The starting design is a 76-residue minibinder that lays its β-strands against a partly helical stretch of its target, a cupin domain-containing protein from Actinomycetes.

Target sequence: MPGSVLRLSDSQSVEIRACTAEALELCSAWAPSGSPPPRHWHPRQSERFRVTGGELTVELDGARRVLTEGEEIDVPACTVHRMWNAGAVPATAAWTVRPPLRTTEMFRAVDAGLGPLRAVLLLARFRAEYRIGPVPRRRRTR

Starting binder sequence: GLRVYLEKLSDDLVVVLVYDDDDDDFALIVVFDYDGKKLKLYFFSGSYYYYYDRKKNEFYVYSKEEKKYYVFKFKR

The predicted pose of the binder on its target:
């Protein structure tokens, strides 16, 4: 269903705009007054965000920035990051994932609900798309 | 494929190891109490050694690749 909204957390939702073999295009929205989510990284995917409304706090390899409308950030594969909206108004961004792998399936599984045991199962299932913890030294760039 | 290994750390705590014997860059280590109320999640790559200190209630992980210890402390 085009335009279906998937909830990734209490404060973040996404809508899938397009998915080709090369890229997954999303619109993401963050509720205001959010807290930092868990840090994570992607073994085989890069991401690009362009803020389209409000402001977005981004932590990339421990360095923190606040992005406002029109600003962009690239997240290379194997780069620890997290994003949230610490501001007082809703934030939105265009979001591209390259390549998509099974990211849409992962988002649908998260939208269906999480508990502690299910989170472990999803981390194992989607280990090609989503990791927590440190990046292995042989995967690190610079 | 995925492998799962469980080990009892104490009367109250269990470690669950999830790894992929085809991908030594993936390991998930979960420590939770016996009824599932306490949870610590982390990923490792490569070879590791772990140890649970019952007296201090601390879980140690040594990454052979990084040559570095991680210490996880559990309250009571």
């Amino acid at each position: 269903m085009p335009g279906s909204v998937l909830r990734l957390s209490d404060s973040q939702s996404v809508e899938i705009r397009a998915c080709t073999a090369e890229a997954l295009e999303l619109c993401s929205a963050w509720a205001p007054s959010g807290s930092p989510p868990p840090r994570h990284w992607h073994p085989r995917q890069s991401e690009r965000f362009r803020v389209t409304g409000g402001e977005l706090t981004v932590e990339l390899d421990g360095a923190r920035r606040v992005l406002t409308e029109g600003e962009e950030i690239d997240v290379p594969a194997c780069t620890v990051h997290r994003m949230w909206n610490a501001g007082a108004v809703p934030a939105t961004a265009a979001w591209t994932v390259r390549p998509p792998l099974r990211t849409t399936e992962m988002f649908r599984a998260v939208d269906a609900g999480l508990g502690p045991l299910r989170a472990v199962l999803l981390l194992a299932r989607f280990r090609a798309e989503y990791r927590i913890g440190p990046v292995p030294r042989r995967r690190r760039t610079r | 494929g995925l492998r799962v290994y469980l080990e009892k750390l104490s009367d109250d705590l269990v470690v669950v190891l999830v790894y992929d014997d085809d991908d030594d860059d993936f390991a998930l280590i979960v420590v939770f109490d016996y009824d599932g109320k306490k949870l610590k999640l982390y990923f490792f790559s490569g070879s590791y050694y772990y140890y649970y200190d019952r007296k201090k209630n601390e879980f140690y992980v040594y990454s052979k690749e990084e040559k570095k210890y991680y210490v996880f402390k559990f309250k009571r």

Nothing here has been measured by experiment: structures and binding outcomes alike are predictions.

From the binder's strands, Leu2, Leu28, Val30, Leu39 and Phe43 cover a largely nonpolar target surface formed by Pro116, Val120, Leu123, Ala124 and Ile132. The binder's Phe26 rests against target Arg127 and Arg131, and its Ser45 meets target Pro136. Binder residues Asp20, Asp23, Asp24, Asp25, Glu65 and Glu66 form salt bridges with the target's arginines. Each variant is compared with the parent sequence, meaning the best design so far.

Incorporating F26A, Y42G and E65I is predicted to reduce affinity, and no reliable binding mode emerges. Alanine removes the loop ring that lies against target Arg127 and Arg131, and isoleucine cannot keep Glu65's salt bridge to target Arg138. Tyr42 has no lasting target contact, but glycine may weaken its strand. Any of these could contribute.

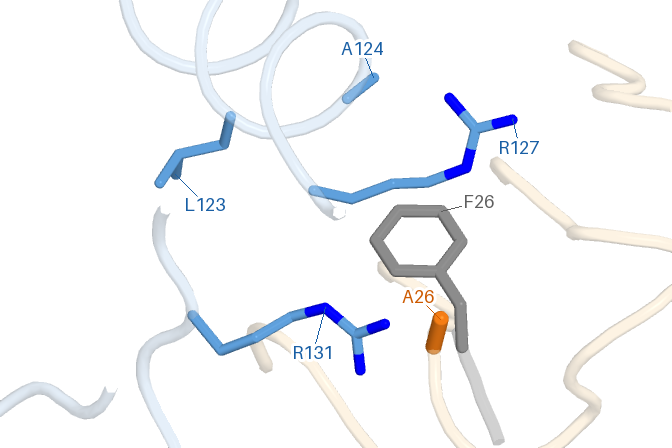
F26A beside target Leu123, Ala124, Arg127 and Arg131, with the old side chain gray, the new one orange and target residues blue. Only one of the repeated predictions is pictured each time, with dashes for its possible hydrogen bonds; the text counts only contacts that most of the models share.

The F43Q variant is computed to be roughly equivalent to the parent sequence. On the fourth strand, phenylalanine packs against target Leu123 and Ile132. Glutamine gives up Leu123, but reaches Arg131 and hydrogen-bonds to the Ile132 backbone. This polar contact, with extra packing elsewhere, may offset the losses, which include Glu65's salt bridge. The mutation is not kept.

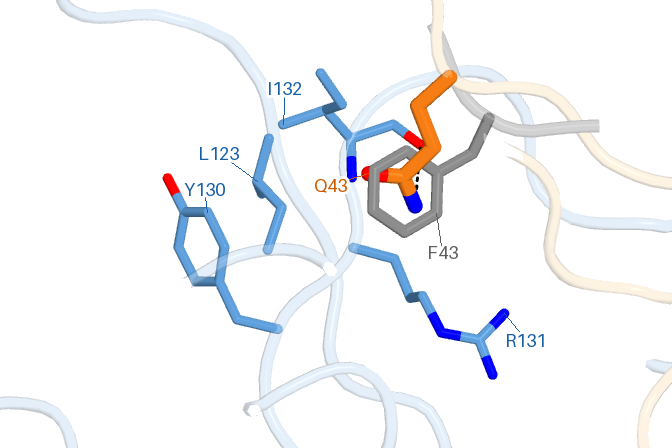
F43Q with target Leu123, Tyr130, Arg131 and Ile132.

With D25T, E65L and E66Y, the modelled complex seems about as tightly bound. These loop mutations remove salt bridges to target Arg138, Arg139 and Arg140. Thr25 instead touches target Pro136 and Arg139, Leu65 finds Pro134, and Tyr66 has no persistent partner, while binder Ser45 gains a hydrogen bond to the Ile132 backbone. The exposed ion pairs appear replaceable in this combination, but the parent sequence stays.

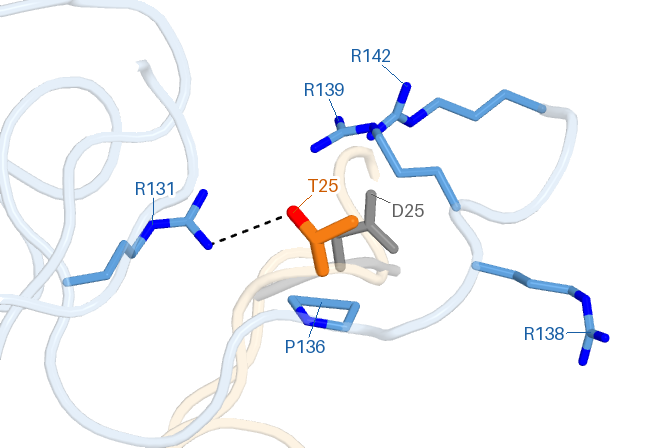
D25T with target Arg131, Pro136, Arg138 and Arg139.

Incorporating E66Q alone is expected to leave affinity essentially unchanged. The neutral amide loses glutamate's salt bridge to target Arg140 and its contact with Arg137. Water competes effectively for exposed charges, which may explain why this pairing is worth so little.

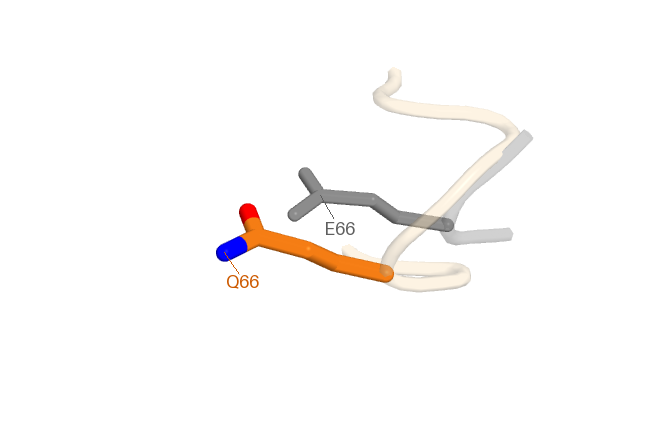
E66Q, with the old binder laid onto the new pose and no target residue close enough to draw.

The combination of L2V, F26D and S45G is predicted to bind far more weakly than the parent sequence, with no dependable pose. Valine shortens the first-strand side chain that reaches target Ala124 and Arg127, aspartate replaces the ring against Arg127 and Arg131, and glycine adds flexibility where serine meets Pro136. Their effects cannot be separated.

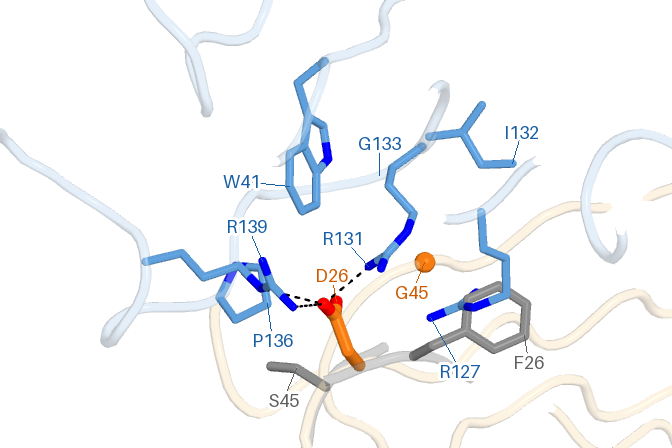
F26D and S45G with target residues including Arg127, Arg131, Ile132 and Pro136.

With F26E alone, the computed complex seems far more loosely bound, and the binder finds no convincing placement. An acid might look a natural partner for target Arg127 and Arg131, but arginine also offers a flat guanidinium group and a hydrocarbon stem, both suited to an aromatic ring. The result suggests that this packing matters more than an added charge, consistent with the variants carrying alanine or aspartate here.

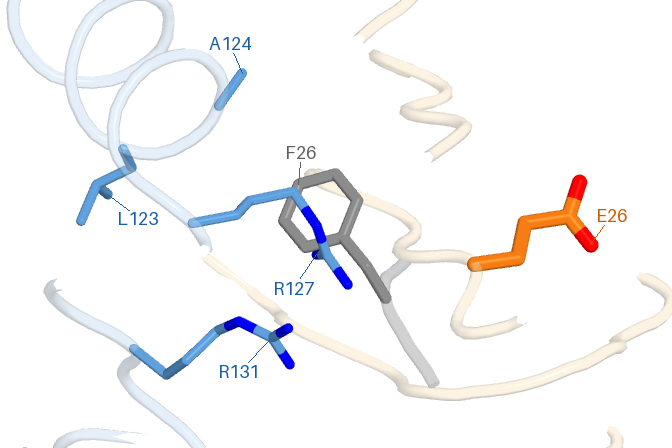
F26E with target Leu123, Ala124, Arg127 and Arg131.

Incorporating D20E, D24N and E66M is predicted to reduce affinity sharply, leaving the pose uncertain. Glutamate lengthens the second-strand acid paired with target Arg127, while the loop mutations remove the charges paired with Arg138 and Arg140. Since Glu66 has already proved replaceable, suspicion leans toward the other positions, although methionine itself is not cleared.

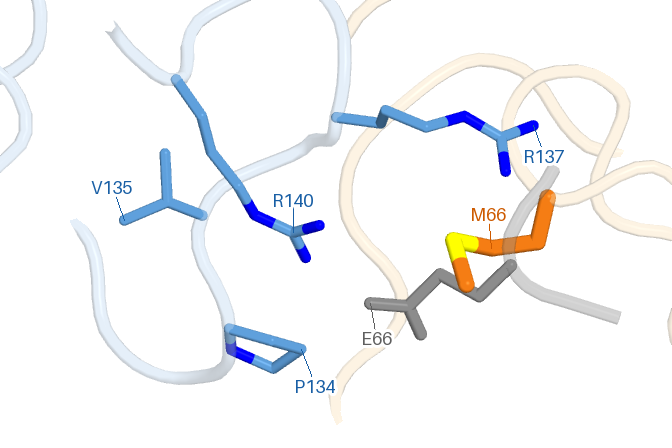
E66M with target Pro134, Val135, Arg137 and Arg140.

The S45P variant is computed to bind far better and becomes the parent sequence. Serine on the fourth strand touches target Pro136, whereas proline settles against Ile132 and Gly133 in the same target loop. Its ring offers nonpolar surface and restricts the binder's backbone, and either could favor this fit. The binder's loops adjust too: Asp23 pairs with target Arg139, Asp25 and Glu65 touch Pro136, and Glu65 releases Arg138.

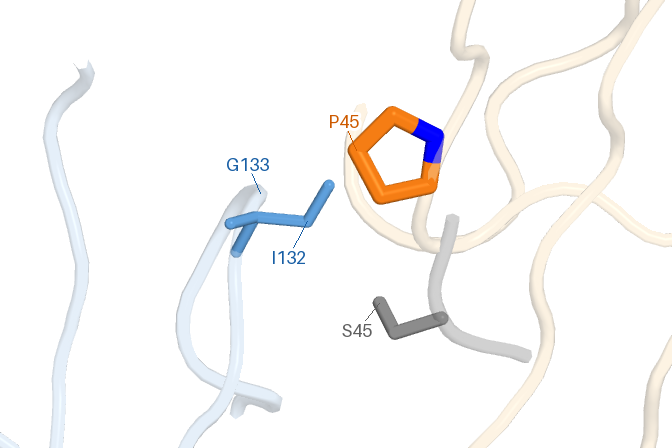
S45P with target Ile132 and Gly133, the old binder laid onto the new pose.

With R3K, V18I and F32I, the modelled complex seems more tightly bound, and all three strand mutations are carried forward. Position 3 has no regular target contact either way. Ile18 grazes target Val120 as well as the Ala124 that valine approaches, while Ile32 only brushes Leu117, on which phenylalanine packs. Binder Leu41 now packs against Leu117, and Asp20 lies closer against Arg127. The sheet may be seating better, but no single mutation can take the credit.

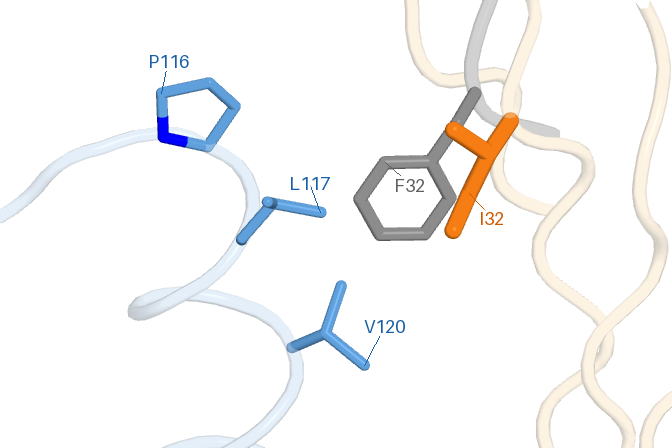
F32I with target Pro116, Leu117 and Val120.

Incorporating I18W, D25A and L28F is expected to lower affinity greatly. Trp18 presses on target Val120, and Phe28 adds Ala124 to leucine's contact with Leu123, while Ala25 loses aspartate's hold on Pro136 and Arg138. The pose shifts, and binder Phe26 leaves Arg127 and Arg131. The larger strand residues may gain local contact at the expense of the overall fit, though the lost salt bridge could also matter.

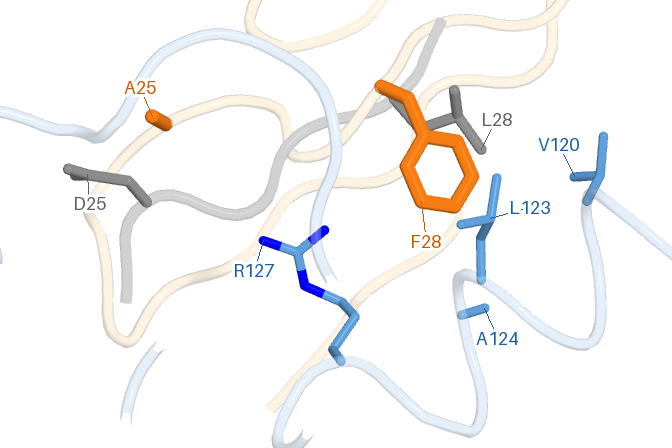
D25A and L28F with target Val120, Leu123, Ala124 and Arg127, the old binder laid onto the new pose.

The variant carrying V30A, L41I and Y48F is predicted to bind far less well than the parent sequence. Ala30 still meets target Val120, but with a smaller side chain, and Ile41 turns to Val120 in place of leucine's partners, Pro116 and Leu117. Loop position 48 stays out of steady contact. Altered packing on the target helix is a plausible cause.

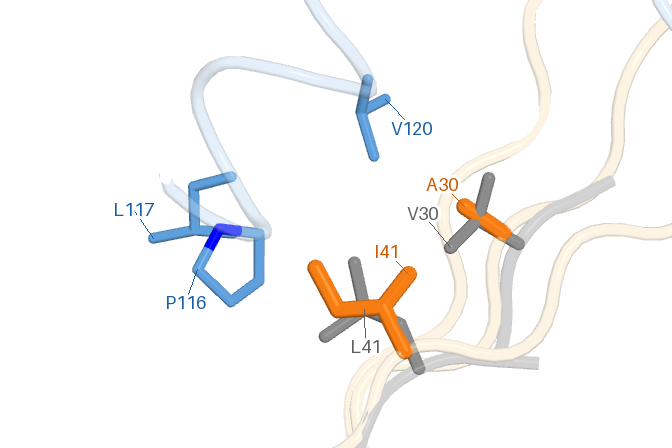
L41I and V30A with target Pro116, Leu117 and Val120.

With L41I alone, the computed complex seems more loosely bound. Both isomers contact target Pro116 and Leu117 from the fourth strand, so the contacts do not explain the loss. Isoleucine branches closer to the backbone and may fit this surface less snugly.

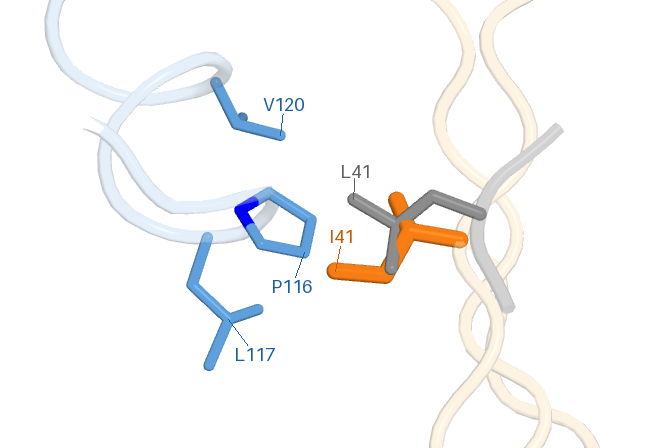
L41I with target Pro116, Leu117 and Val120.

Incorporating L2V, D20Y and F43Y is predicted to weaken binding severely, and no trustworthy pose remains. Both Leu2 and Asp20 engage target Arg127, so the variant trims that packing and removes a salt bridge at once. Tyr43 also brings a hydroxyl to where phenylalanine lies against target Val120, Leu123 and Ile132. Glutamine's earlier tolerance at position 43 argues against blaming polarity alone.

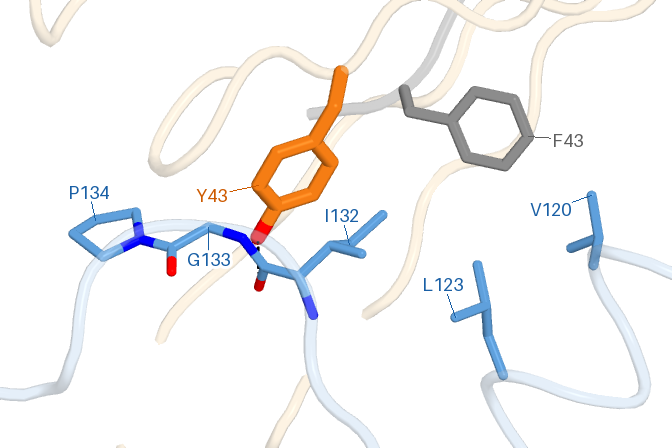
F43Y with target Val120, Leu123, Ile132, Gly133 and Pro134.

The V30A variant is computed to be a far weaker binder than the parent sequence. The third-strand residue still touches target Val120, and binder Ile18 and Glu65 even gain contacts. Losing valine's methyl branches probably leaves the interface underfilled, and alanine also favors a strand less. This mutation could account for much of the earlier loss with L41I and Y48F.

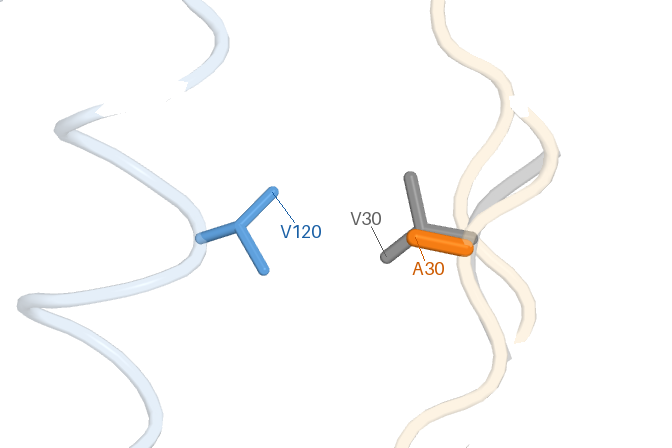
V30A with target Val120.

With F26L, V30E and E65T, the modelled complex seems much more loosely bound and has no well-defined arrangement. Leucine lacks the aromatic face presented to target Arg127 and Arg131, and glutamate puts a charge opposite nonpolar Val120. Threonine replaces a residue that now has a salt bridge to target Arg140 and a backbone hydrogen bond with Arg137. The result fits the sensitivity of positions 26 and 30 without isolating either.

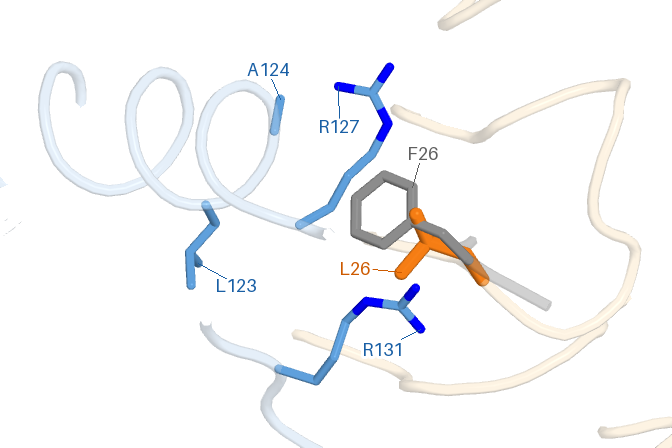
F26L with target Leu123, Ala124, Arg127 and Arg131, the variant laid onto the earlier design's pose.

Incorporating A27D is expected to reduce affinity. Neither residue holds a target contact from this third-strand position, yet binder Asp25 loses its salt bridge to target Arg138. Aspartate is poorly suited to strands and adds charge beside an already acidic loop, so the effect may be indirect.

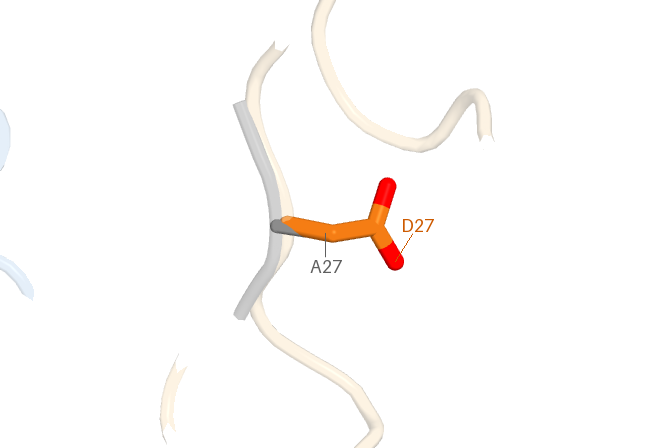
A27D, with no target residue close enough to draw.

Together, L2I, D23W and D25E are predicted to bind far more weakly than the parent sequence, without a credible pose. Isoleucine reshapes the contact with target Ala124 and Arg127, tryptophan adds bulk where Asp23 just skims Arg138, and glutamate lengthens the acid that meets Pro136 and Arg138. Which change matters most is unresolved.

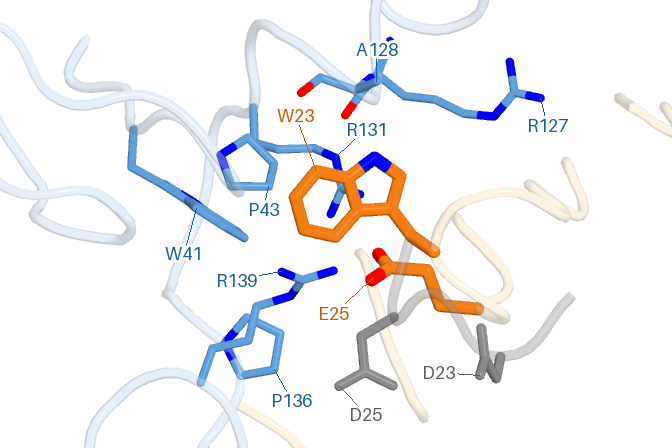
D23W and D25E with target residues including Arg127, Arg131, Pro136 and Arg139, the variant laid onto the earlier design's pose.

With V14L, the computed complex seems just as tightly bound. Neither side chain makes sustained target contact from the second strand, and the binder apparently accommodates the extra carbon. The parent sequence is retained.

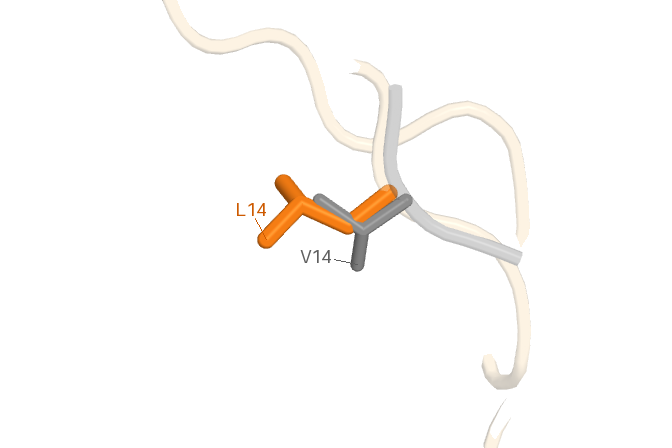
V14L, with no target residue near enough to be shown.

Incorporating D24G, P45Y and E65M is predicted to reduce affinity greatly, and the binder adopts a different pose. Proline's packing on target Ile132 and Gly133 gives way to a tyrosine that lies against Arg127 and Arg131 and hydrogen-bonds to the Ile132 backbone. Gly24 loses a marginal contact with target Arg138, and Met65 loses the links to Arg137 and Arg140. Tyrosine may be too large for proline's place, though it is not tested alone.

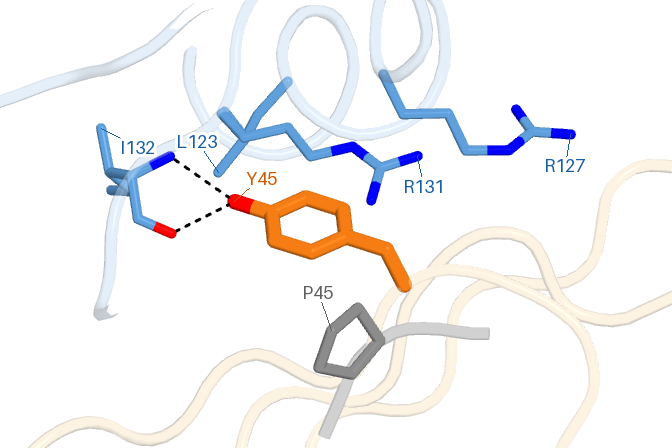
P45Y with target Leu123, Arg127, Arg131 and Ile132, the old binder laid onto the new pose.

The best design overall carries R3K, V18I, F32I and S45P. It is predicted to bind far better than the start, with a confidently modelled interface.

Final binder sequence: GLKVYLEKLSDDLVVVLIYDDDDDDFALIVVIDYDGKKLKLYFFPGSYYYYYDRKKNEFYVYSKEEKKYYVFKFKR

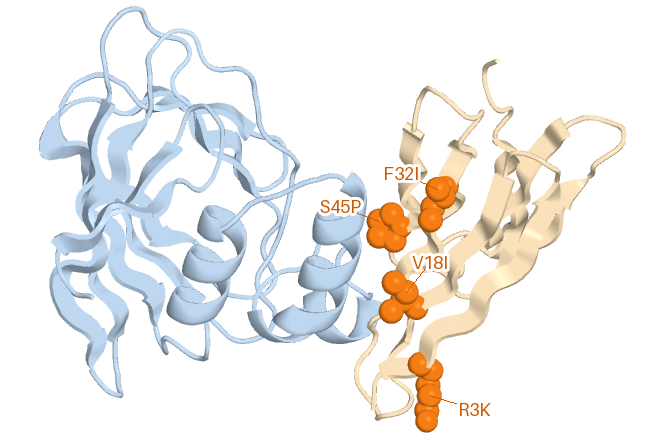
The final complex, with the target pale blue, the binder pale orange and side chains that differ from the start as orange spheres.

For this target, the predictions favor a closely fitted nonpolar sheet with acids at its rim. The clearest preferences in the binder are aromatic Phe26 against target Arg127 and Arg131, branched Val30 against Val120, leucine over isoleucine at position 41 against Pro116 and Leu117, and compact Pro45 against Ile132 and Gly133. Binder Leu2, Leu28, Leu39 and Phe43 complete the packing, although glutamine is tolerated at position 43 in the starting design.

Binder Asp20, Asp25 and Glu65 pair with target Arg127, Arg138 and Arg140, respectively. Asp20 is worth preserving on the evidence of combined mutations, whereas the charges at positions 25, 65 and 66 appear negotiable. The predictions argue against shrinking Val30, placing acids at positions 26 or 27 and, less certainly, crowding the sheet with larger aromatics. Although the target is rich in arginine, well-fitted packing appears to count for more than additional negative charge.